The target is a hydrogenase maturation protease from Synechococcaceae: MTAVVIGFGNRLRRDDGAGQRLAEWLARRRRPGLVVRACHQLTPELVALLPAASRVLFIDASLALARPQLQPLLATPPSAAEPFSHALTPQQLLALAEQLLGAKPAAWQLLIPAHHLQLGEGLSPATAAACRAAWPLLRHWLKGDA

The starting antibody Fv, numbered sequentially along each chain, is: VH: QVQLTESGPGLVAPSQSLSITCTVSGFSLTSYEVHWVRQPPGKGLEWLVVILPDGSEYYNSALKSRLSISKDNSKSQVFLKMNSLQTDDTAMYYCARDFTLTYWGQGTTLTVSS VL: DIELTQSPATLSVTPGDSVSLSCRASQSVVVTLHWYQQKSHESPRLLIKYIKLLDSGIPSRFSGSGSGTDFTLSINSVETEDFGMYFCQQSFGNIGTFGGGTKLEIK

The two are predicted to dock like this:
């Protein structure tokens, strides 16, 4: 059984790249039994990672938070009027994977406070500090205790 | 409601350039991608290009050297440019939204003829 | 770019028949394979998205199946309004490609 981590966001919009940065840092550790992806956005192709996965973690930036948060996720089927788009939410990707492939990994998200989303590379000092503060939550999830 | 409307020159001489506009309403170009698709008379559909909300562009590789796409988010307009037109570029040109191509415009005809 | 081959090019049937239309990809498109109907002088209409998910308002006599490289659109008990062109399309890697189409016509 494989654990999957997917960090996503736009690296060219400052703090919106936080999910990718954390995923890249995790990927460099080359942990056995862990598949890590850093991507600009969630696309339908990512469903292919989920049938073999027992657990999945999405890492994303969020403007609405004061502190990093680790939360469970449930699949949210799209409404009849709202198609699956190319840029999916984690909940939509989970719903697509379930509907098409029968995949039902235990799903979580790790949200990183974002402060600056203007054009530019690199995290603000506040978001960089939030990434460091998020590491214990990530470690907790990696141990399966989440 | 979601609408897409194409407009273009109708008739263009060979070797010249085409510029076609897709005007959208009911959604923001900062939230949704827009595609261009063409259909020669009596033939099938050919996907040309997409522009994403963040401005990233992806092209049909066979036509990439002659195509460009751009947009003006504030005017709700997407622009297709094609250089070095030939008679076999004669087609109905559509814009569409979503990678599932859920919403289509009515199309605009381009004829390439002397 | 991924190529899509549709077969047959033309399918002649009587209303009430059940039919299957084939789309084959030159390499895996994972799940990003969609089906469209086009009637004369109309824009294409989305029927099925992501292999087998019916779009809103599409009759249940339409269904899709397949995986990876081989995909099928099925119509159970063809109705007179179903005659027209059918196209498959893939969107893997943000690059779209259409198949050549199948004409469904009355026998």
């Amino acid at each position: 059984m494989t654990a999957v981590v997917i960090g996503f966001g736009n690296r060219l919009r400052r703090d919106d790249g936080a999910g990718q940065r954390l995923a890249e840092w995790l990927a460099r550790r080359r942990r056995p039994g862990l598949v890590v992806r850093a991507c600009h956005q969630l696309t339908p192709e990512l469903v292919a990672l989920l049938p073999a996965a027992s657990r999945v973690l999405f890492i994303d930036a969020s403007l609405a938070l004061a502190r990093p948060q680790l939360q469970p996720l449930l699949a949210t089927p799209p409404s009849a009027a709202e198609p699956f788009s190319h840029a999916l939410t984690p909940q939509q990707l989970l719903a697509l994977a379930e509907q098409l492939l029968g995949a039902k990994p235990a799903a979580w998200q790790l949200l990183i406070p974002a402060h600056h989303l203007q054009l530019g590379e690199g995290l603000s000092p506040a978001t960089a500090a939030a990434c460091r503060a998020a590491w214990p939550l990530l470690r907790h999830w990696l141990k399966g205790d989440a | 409601q979601v609408q897409l409307t194409e407009s273009g020159p109708g008739l263009v001489a060979p070797s010249q350039s085409l510029s076609i506009t897709c005007t959208v309403s009911g959604f923001s170009l900062t939230s949704y991608e827009v595609h261009w698709v063409r259909q020669p008379p009596g033939k099938g559909l050919e996907w040309l290009v997409v522009i994403l909300p963040d401005g990233s562009e992806y092209y049909n590789s066979a036509l990439k050297s002659r195509l460009s796409i751009s947009k003006d988010n504030s005017k709700s307009q997407v622009f297709l440019k094609m250089n070095s037109l030939q008679t076999d570029d004669t087609a109905m040109y559509y814009c569409a939204r979503d990678f599932t191509l859920t919403y289509w415009g009515q199309g605009t005809t381009l004829t390439v003829s002397s | 770019d991924i190529e899509l081959t549709q077969s047959p090019a033309t399918l002649s049937v009587t209303p009430g028949d059940s039919v299957s239309l084939s789309c084959r990809a030159s390499q895996s498109v994972v799940v990003t394979l969609h089906w469209y109907q086009q009637k004369s002088h109309e824009s294409p209409r989305l029927l099925i998205k992501y292999i087998k998910l019916l779009d809103s308002g599409i009759p249940s006599r339409f269904s899709g199946s397949g995986s990876g490289t081989d995909f099928t659109l099925s119509i159970n008990s063809v109705e007179t309004e179903d005659f027209g062109m059918y196209f498959c399309q893939q969107s893997f890697g943000n690059i779209g490609t259409f198949g050549g189409g199948t004409k469904l016509e009355i026998k």

All structures here are computed, and each reported effect comes from a prediction about the interface rather than a measurement.

Does VL L53N retain, exceed or fall short of the starting design's predicted binding? It falls far short. VL Leu53, in CDR-L2, rests against the target's helical Gln99 and Leu100, whereas the variant has no reliable pose. A polar amide is probably a poor replacement for leucine against this nonpolar surface. The starting design remains the parent, the best so far, on which each new design is built.

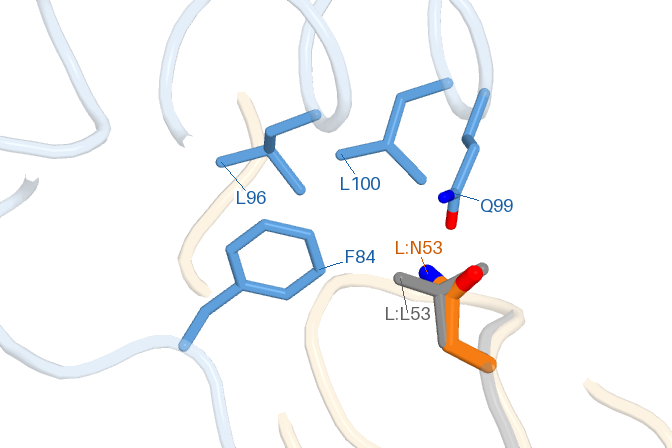
VL L53N laid onto the parent's pose near target Phe84, Leu96, Gln99 and Leu100, with the old side chain gray, the new one orange and target residues blue. Only one of the repeated predictions is pictured each time, with dashes for its possible hydrogen bonds; the text follows the consensus of the predictions, so the two can differ.

Does predicted binding survive VH D54F intact? No, it weakens. VH Asp54, in CDR-H2, only grazes target Asn10 and His40, and with phenylalanine the complex cannot be placed with confidence. A large hydrophobic ring may be ill suited to these polar neighbors.

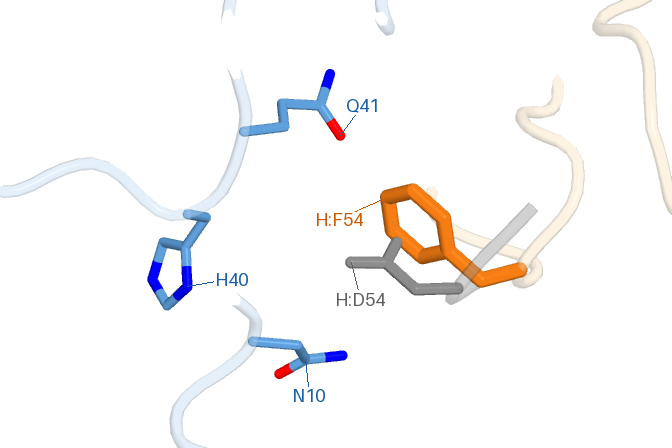
VH D54F beside target Asn10, His40 and Gln41.

Does VL Y50D show enhanced predicted affinity over the parent? No, it is greatly diminished. VL Tyr50, in CDR-L2, lies against target Pro44, Leu96 and Leu100, and the variant yields no trustworthy pose. Aspartate likely both removes the ring's packing and brings a charge into a hydrophobic patch.

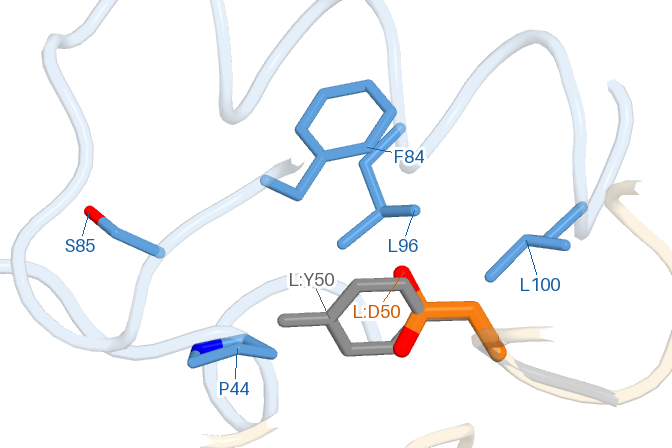
VL Y50D laid onto the parent's pose among target Pro44, Phe84, Ser85, Leu96 and Leu100.

Does VH T30S + F99Y retain, exceed or fall short of the parent's predicted binding? It roughly retains it. Neither residue at VH 30 holds a steady contact. In CDR-H3, VH Phe99 only brushes target His86, while tyrosine packs against both Pro44 and His86, and VH Leu52 also meets His86. The added contacts bring no clear benefit, so the parent stays.

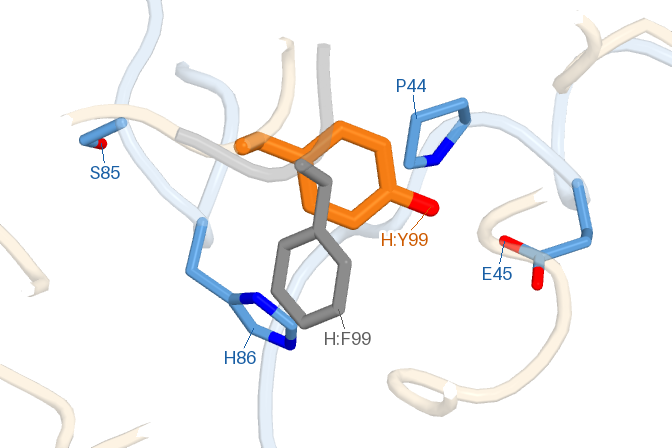
VH F99Y with target Pro44, Glu45, Ser85 and His86.

Does predicted binding come through VH D54L intact? No, it weakens. The aspartate's light touch on target Asn10 and His40 again gives way to an uncertain pose. Since both leucine and phenylalanine do worse, the site seems to prefer a small polar or acidic side chain.

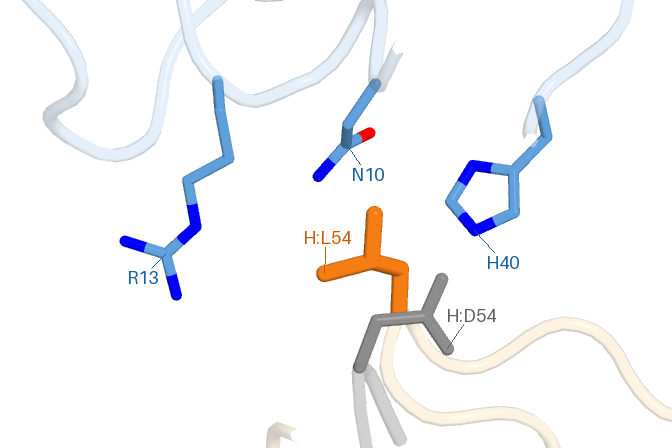
VH D54L near target Asn10, Arg13 and His40.

Does VH E33D show enhanced predicted affinity over the parent? Yes, enhanced. VH Glu33, in CDR-H1, hardly reaches target His86, but aspartate packs against it and forms a hydrogen bond. VH Asp54 also gains a hydrogen bond to target Asn10. In this setting, the shorter side chain apparently presents its carboxylate better to the histidine. This design becomes the parent.

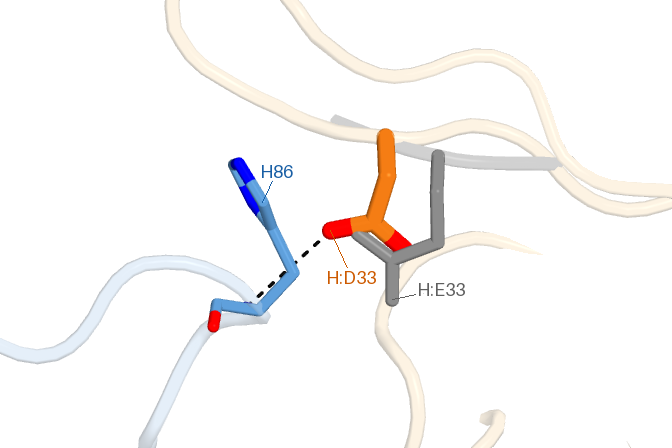
VH E33D beside target His86.

Does VL V31I + T32I + S56Y retain, exceed or fall short of the parent's predicted binding? It falls short. In CDR-L1, VL Ile31 keeps the valine's contacts with target Val47 and Leu100 but loses Pro44, which VL Ile32 touches just as threonine does. VL Tyr56 reaches target Ala80, where serine has no steady partner, and VH Phe99 gains Pro44, but the bond from VH Asp54 to Asn10 disappears. Extra bulk may shift the fit, though no single mutation can be blamed.

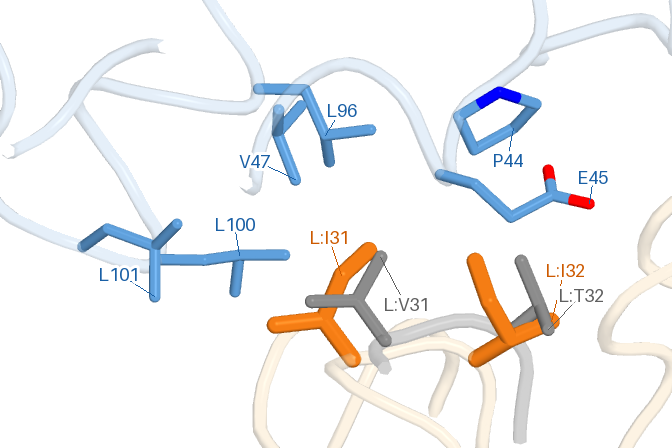
VL V31I + T32I near target Pro44, Glu45, Val47, Leu96, Leu100 and Leu101.

Does predicted binding survive VH F99Y + VL Y50F intact? Yes, and it improves. VH Tyr99 extends the phenylalanine's contact with target His86 to Pro44, Phe84 and Ser85, and forms a backbone-to-backbone hydrogen bond with Phe84. VL Phe50 keeps the tyrosine's packing on target Pro44, Phe84, Leu96 and Leu100, so that hydroxyl looks dispensable. VH Asp98 gains target Pro83, while VL Val31 and Thr32 lose Pro44 and VH Asp54 loses its Asn10 bond.

A closer hold on the target's 83–86 loop may explain the gain, but neither mutation is tested alone. Both are carried forward.

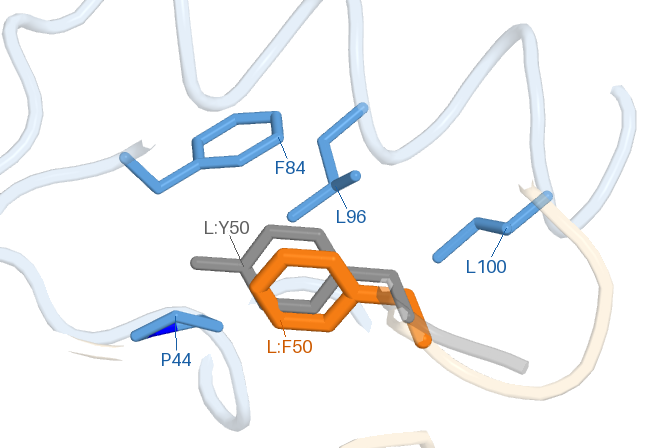
VL Y50F among target Pro44, Phe84, Leu96 and Leu100.

Does VH D33E + R97G + VL G93H show enhanced predicted affinity over the parent? Yes, enhanced. The mutated sites explain little: VH 33 touches the target only lightly either way, VH Gly97 gives up the arginine's faint contact with Pro83, and VL His93 keeps glycine's backbone hydrogen bond to target Glu45. Elsewhere, VH Phe27 gains target Pro83 and VH Tyr32 gains Phe84 and Ser85, although VH Tyr99 loses Ser85 and VH Asp54 loses a bond to His40.

Removing the arginine might let CDR-H1 settle onto the loop, but the credit cannot be divided. All three mutations enter the new parent.

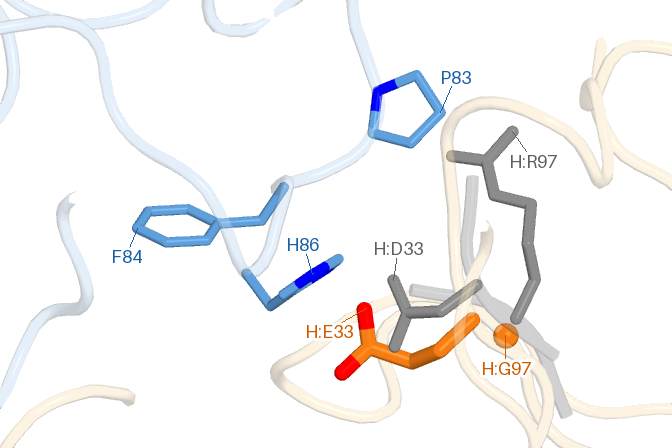
VH D33E + R97G near target Pro83, Phe84 and His86.

Does VH Y32G retain, exceed or fall short of the parent's predicted binding? It falls short. VH Tyr32 covers target Pro83, Phe84 and Ser85, whereas glycine makes no lasting contact, and VH Tyr103 also loses Pro83. A new hydrogen bond from VH Glu33 to the backbone of target His86 does not compensate. The ring's broad packing surface probably helps hold this loop.

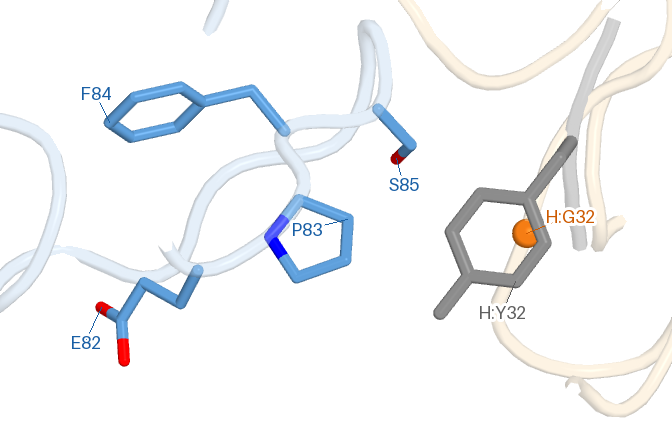
VH Y32G beside target Glu82, Pro83, Phe84 and Ser85.

Does predicted binding survive VH Y32R + D98S + VL K52H intact? No, it weakens. VH Arg32 keeps only target Pro83 of the tyrosine's partners. VH Ser98 loses the aspartate's packing on Pro83 and Phe84 and its hydrogen bond to the Phe84 backbone. VL His52 merely grazes target Leu100, where lysine both packs and bonds to the backbone. VH Tyr99's backbone bond also goes. Any of these losses could contribute, and new bonds to target His86 do not offset them.

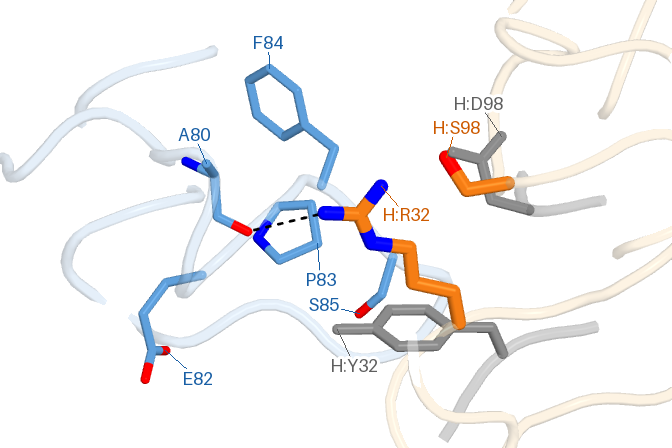
VH Y32R + D98S near target Ala80, Glu82, Pro83, Phe84 and Ser85.

Does VL F92H show enhanced predicted affinity over the parent? No, it is comparable. In CDR-L3, VL His92 packs on target Glu45 as phenylalanine does and adds a hydrogen bond, while VL Val30 also reaches Glu45. The cost of stripping water from the polar groups may cancel the bond's benefit. The parent keeps phenylalanine.

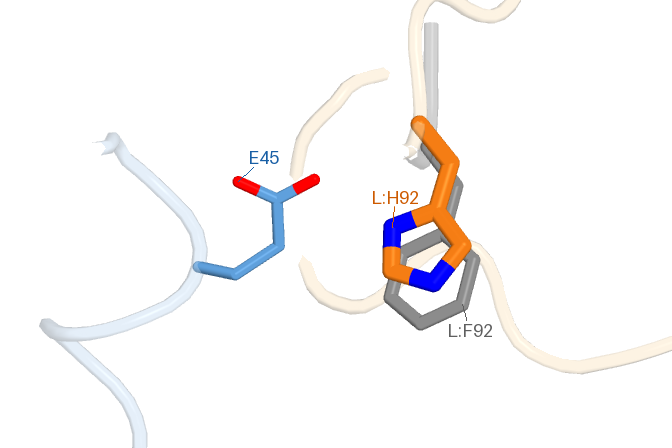
VL F92H beside target Glu45.

Does VH Y32G + E33D retain, exceed or fall short of the parent's predicted binding? It falls short. VH Asp33 packs on and hydrogen-bonds to target Ser85 and His86, far more than the glutamate manages. Yet VH Gly32 only skims Pro83, leaving the tyrosine's packing across Pro83, Phe84 and Ser85 unreplaced. As Y32G also does worse alone, these polar contacts seem unable to stand in for the ring.

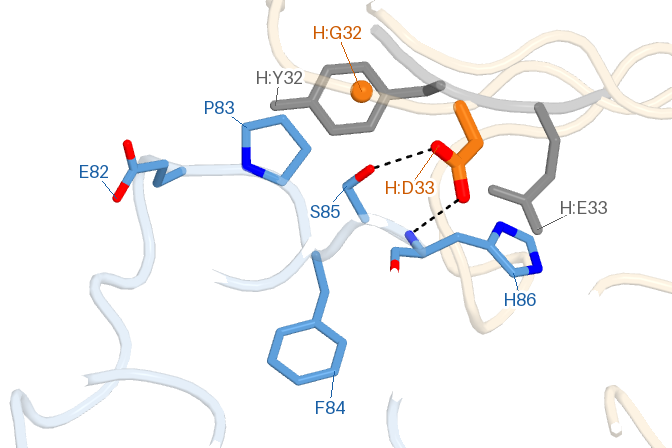
VH Y32G + E33D with target Glu82, Pro83, Phe84, Ser85 and His86.

Does predicted binding survive VH Y103R + VL T32Y + S91L intact? No, it weakens sharply. In the parent, VH Tyr103 rests on target Pro83, VL Thr32 rests on Glu45 and VL Ser91 lightly touches Glu45. The variant has no dependable pose. Two larger side chains may crowd the glutamate, and arginine may suit the proline poorly, but these effects cannot be separated.

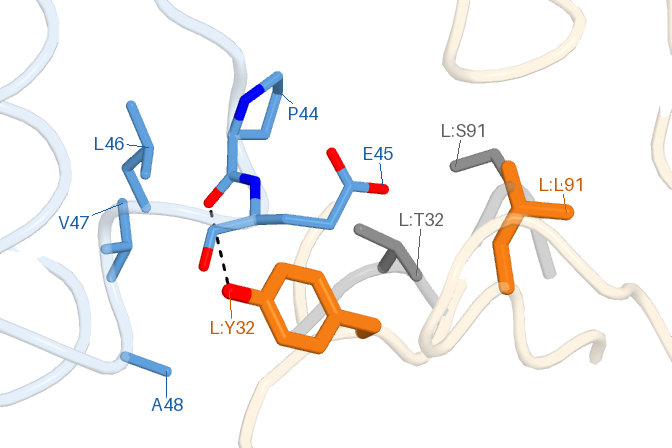
VL T32Y + S91L near target Pro44, Glu45, Leu46, Val47 and Ala48.

Does VH F27H + Y99L + Y103R show enhanced predicted affinity over the parent? No, diminished. VH His27 still meets target Pro83, and VH Leu99 keeps the tyrosine's contacts, including the backbone bond, and adds Ser85. However, VH Arg103 leaves Pro83, and VH Tyr32 loses Phe84 and Ser85. Reduced aromatic packing on the loop plausibly outweighs the new hydrogen bonds from VH Glu33, though no one mutation is isolated.

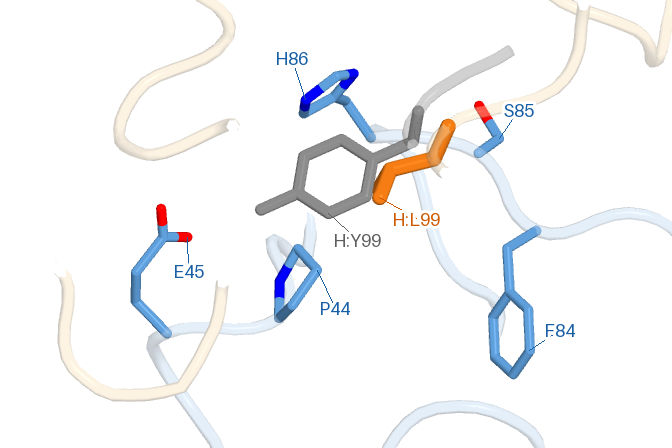
VH Y99L among target Pro44, Glu45, Phe84, Ser85 and His86.

The best design overall comes from VH D33E + R97G + VL G93H. It differs from the start by VH R97G + F99Y and VL Y50F + G93H, with VH 33 back at glutamate. It is predicted to bind far better than the start, with a confidently modelled interface.

Its sequence is: VH: QVQLTESGPGLVAPSQSLSITCTVSGFSLTSYEVHWVRQPPGKGLEWLVVILPDGSEYYNSALKSRLSISKDNSKSQVFLKMNSLQTDDTAMYYCAGDYTLTYWGQGTTLTVSS VL: DIELTQSPATLSVTPGDSVSLSCRASQSVVVTLHWYQQKSHESPRLLIKFIKLLDSGIPSRFSGSGSGTDFTLSINSVETEDFGMYFCQQSFHNIGTFGGGTKLEIK

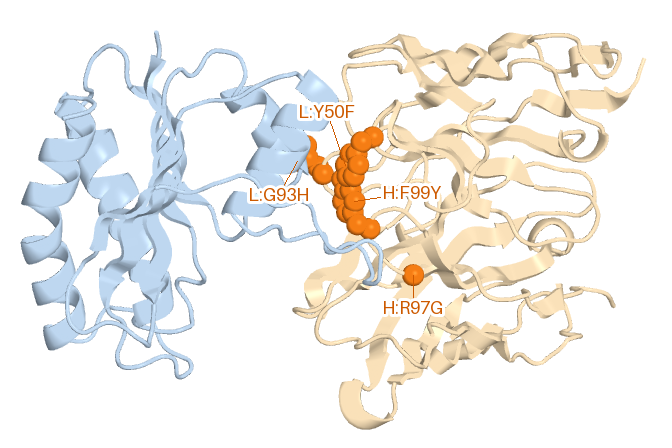
The whole final complex, with the target pale blue, the binder pale orange and side chains that differ from the start as orange spheres.

The predictions favor a binder that covers two neighboring surfaces. Around the target's helical Pro44, Val47, Leu96 and Leu100, they favor an aromatic ring at VL 50 and leucine at VL 53, supported by VL Val31 and by VL Lys52 bonding to the Leu100 backbone. On the loop from Pro83 to His86, they favor tyrosine at VH 32, in a setting of aromatic rings at VH 27, 99 and 103, with VH Asp98 and the VH 99 backbone bonding to Phe84. VH 33 can be either acidic residue, depending on its surroundings. Beside target Glu45, VL 92 accepts phenylalanine or histidine, and VL 93 bonds through its backbone.

The predictions disfavor aspartate at VL 50, asparagine at VL 53, large hydrophobic residues at VH 54 and loss of the VH 32 ring. Less certainly, because those mutations come in groups, they also disfavor extra bulk at VL 31, 32 and 91 and arginine at VH 103. In these designs, added hydrogen bonds do not make up for lost aromatic packing.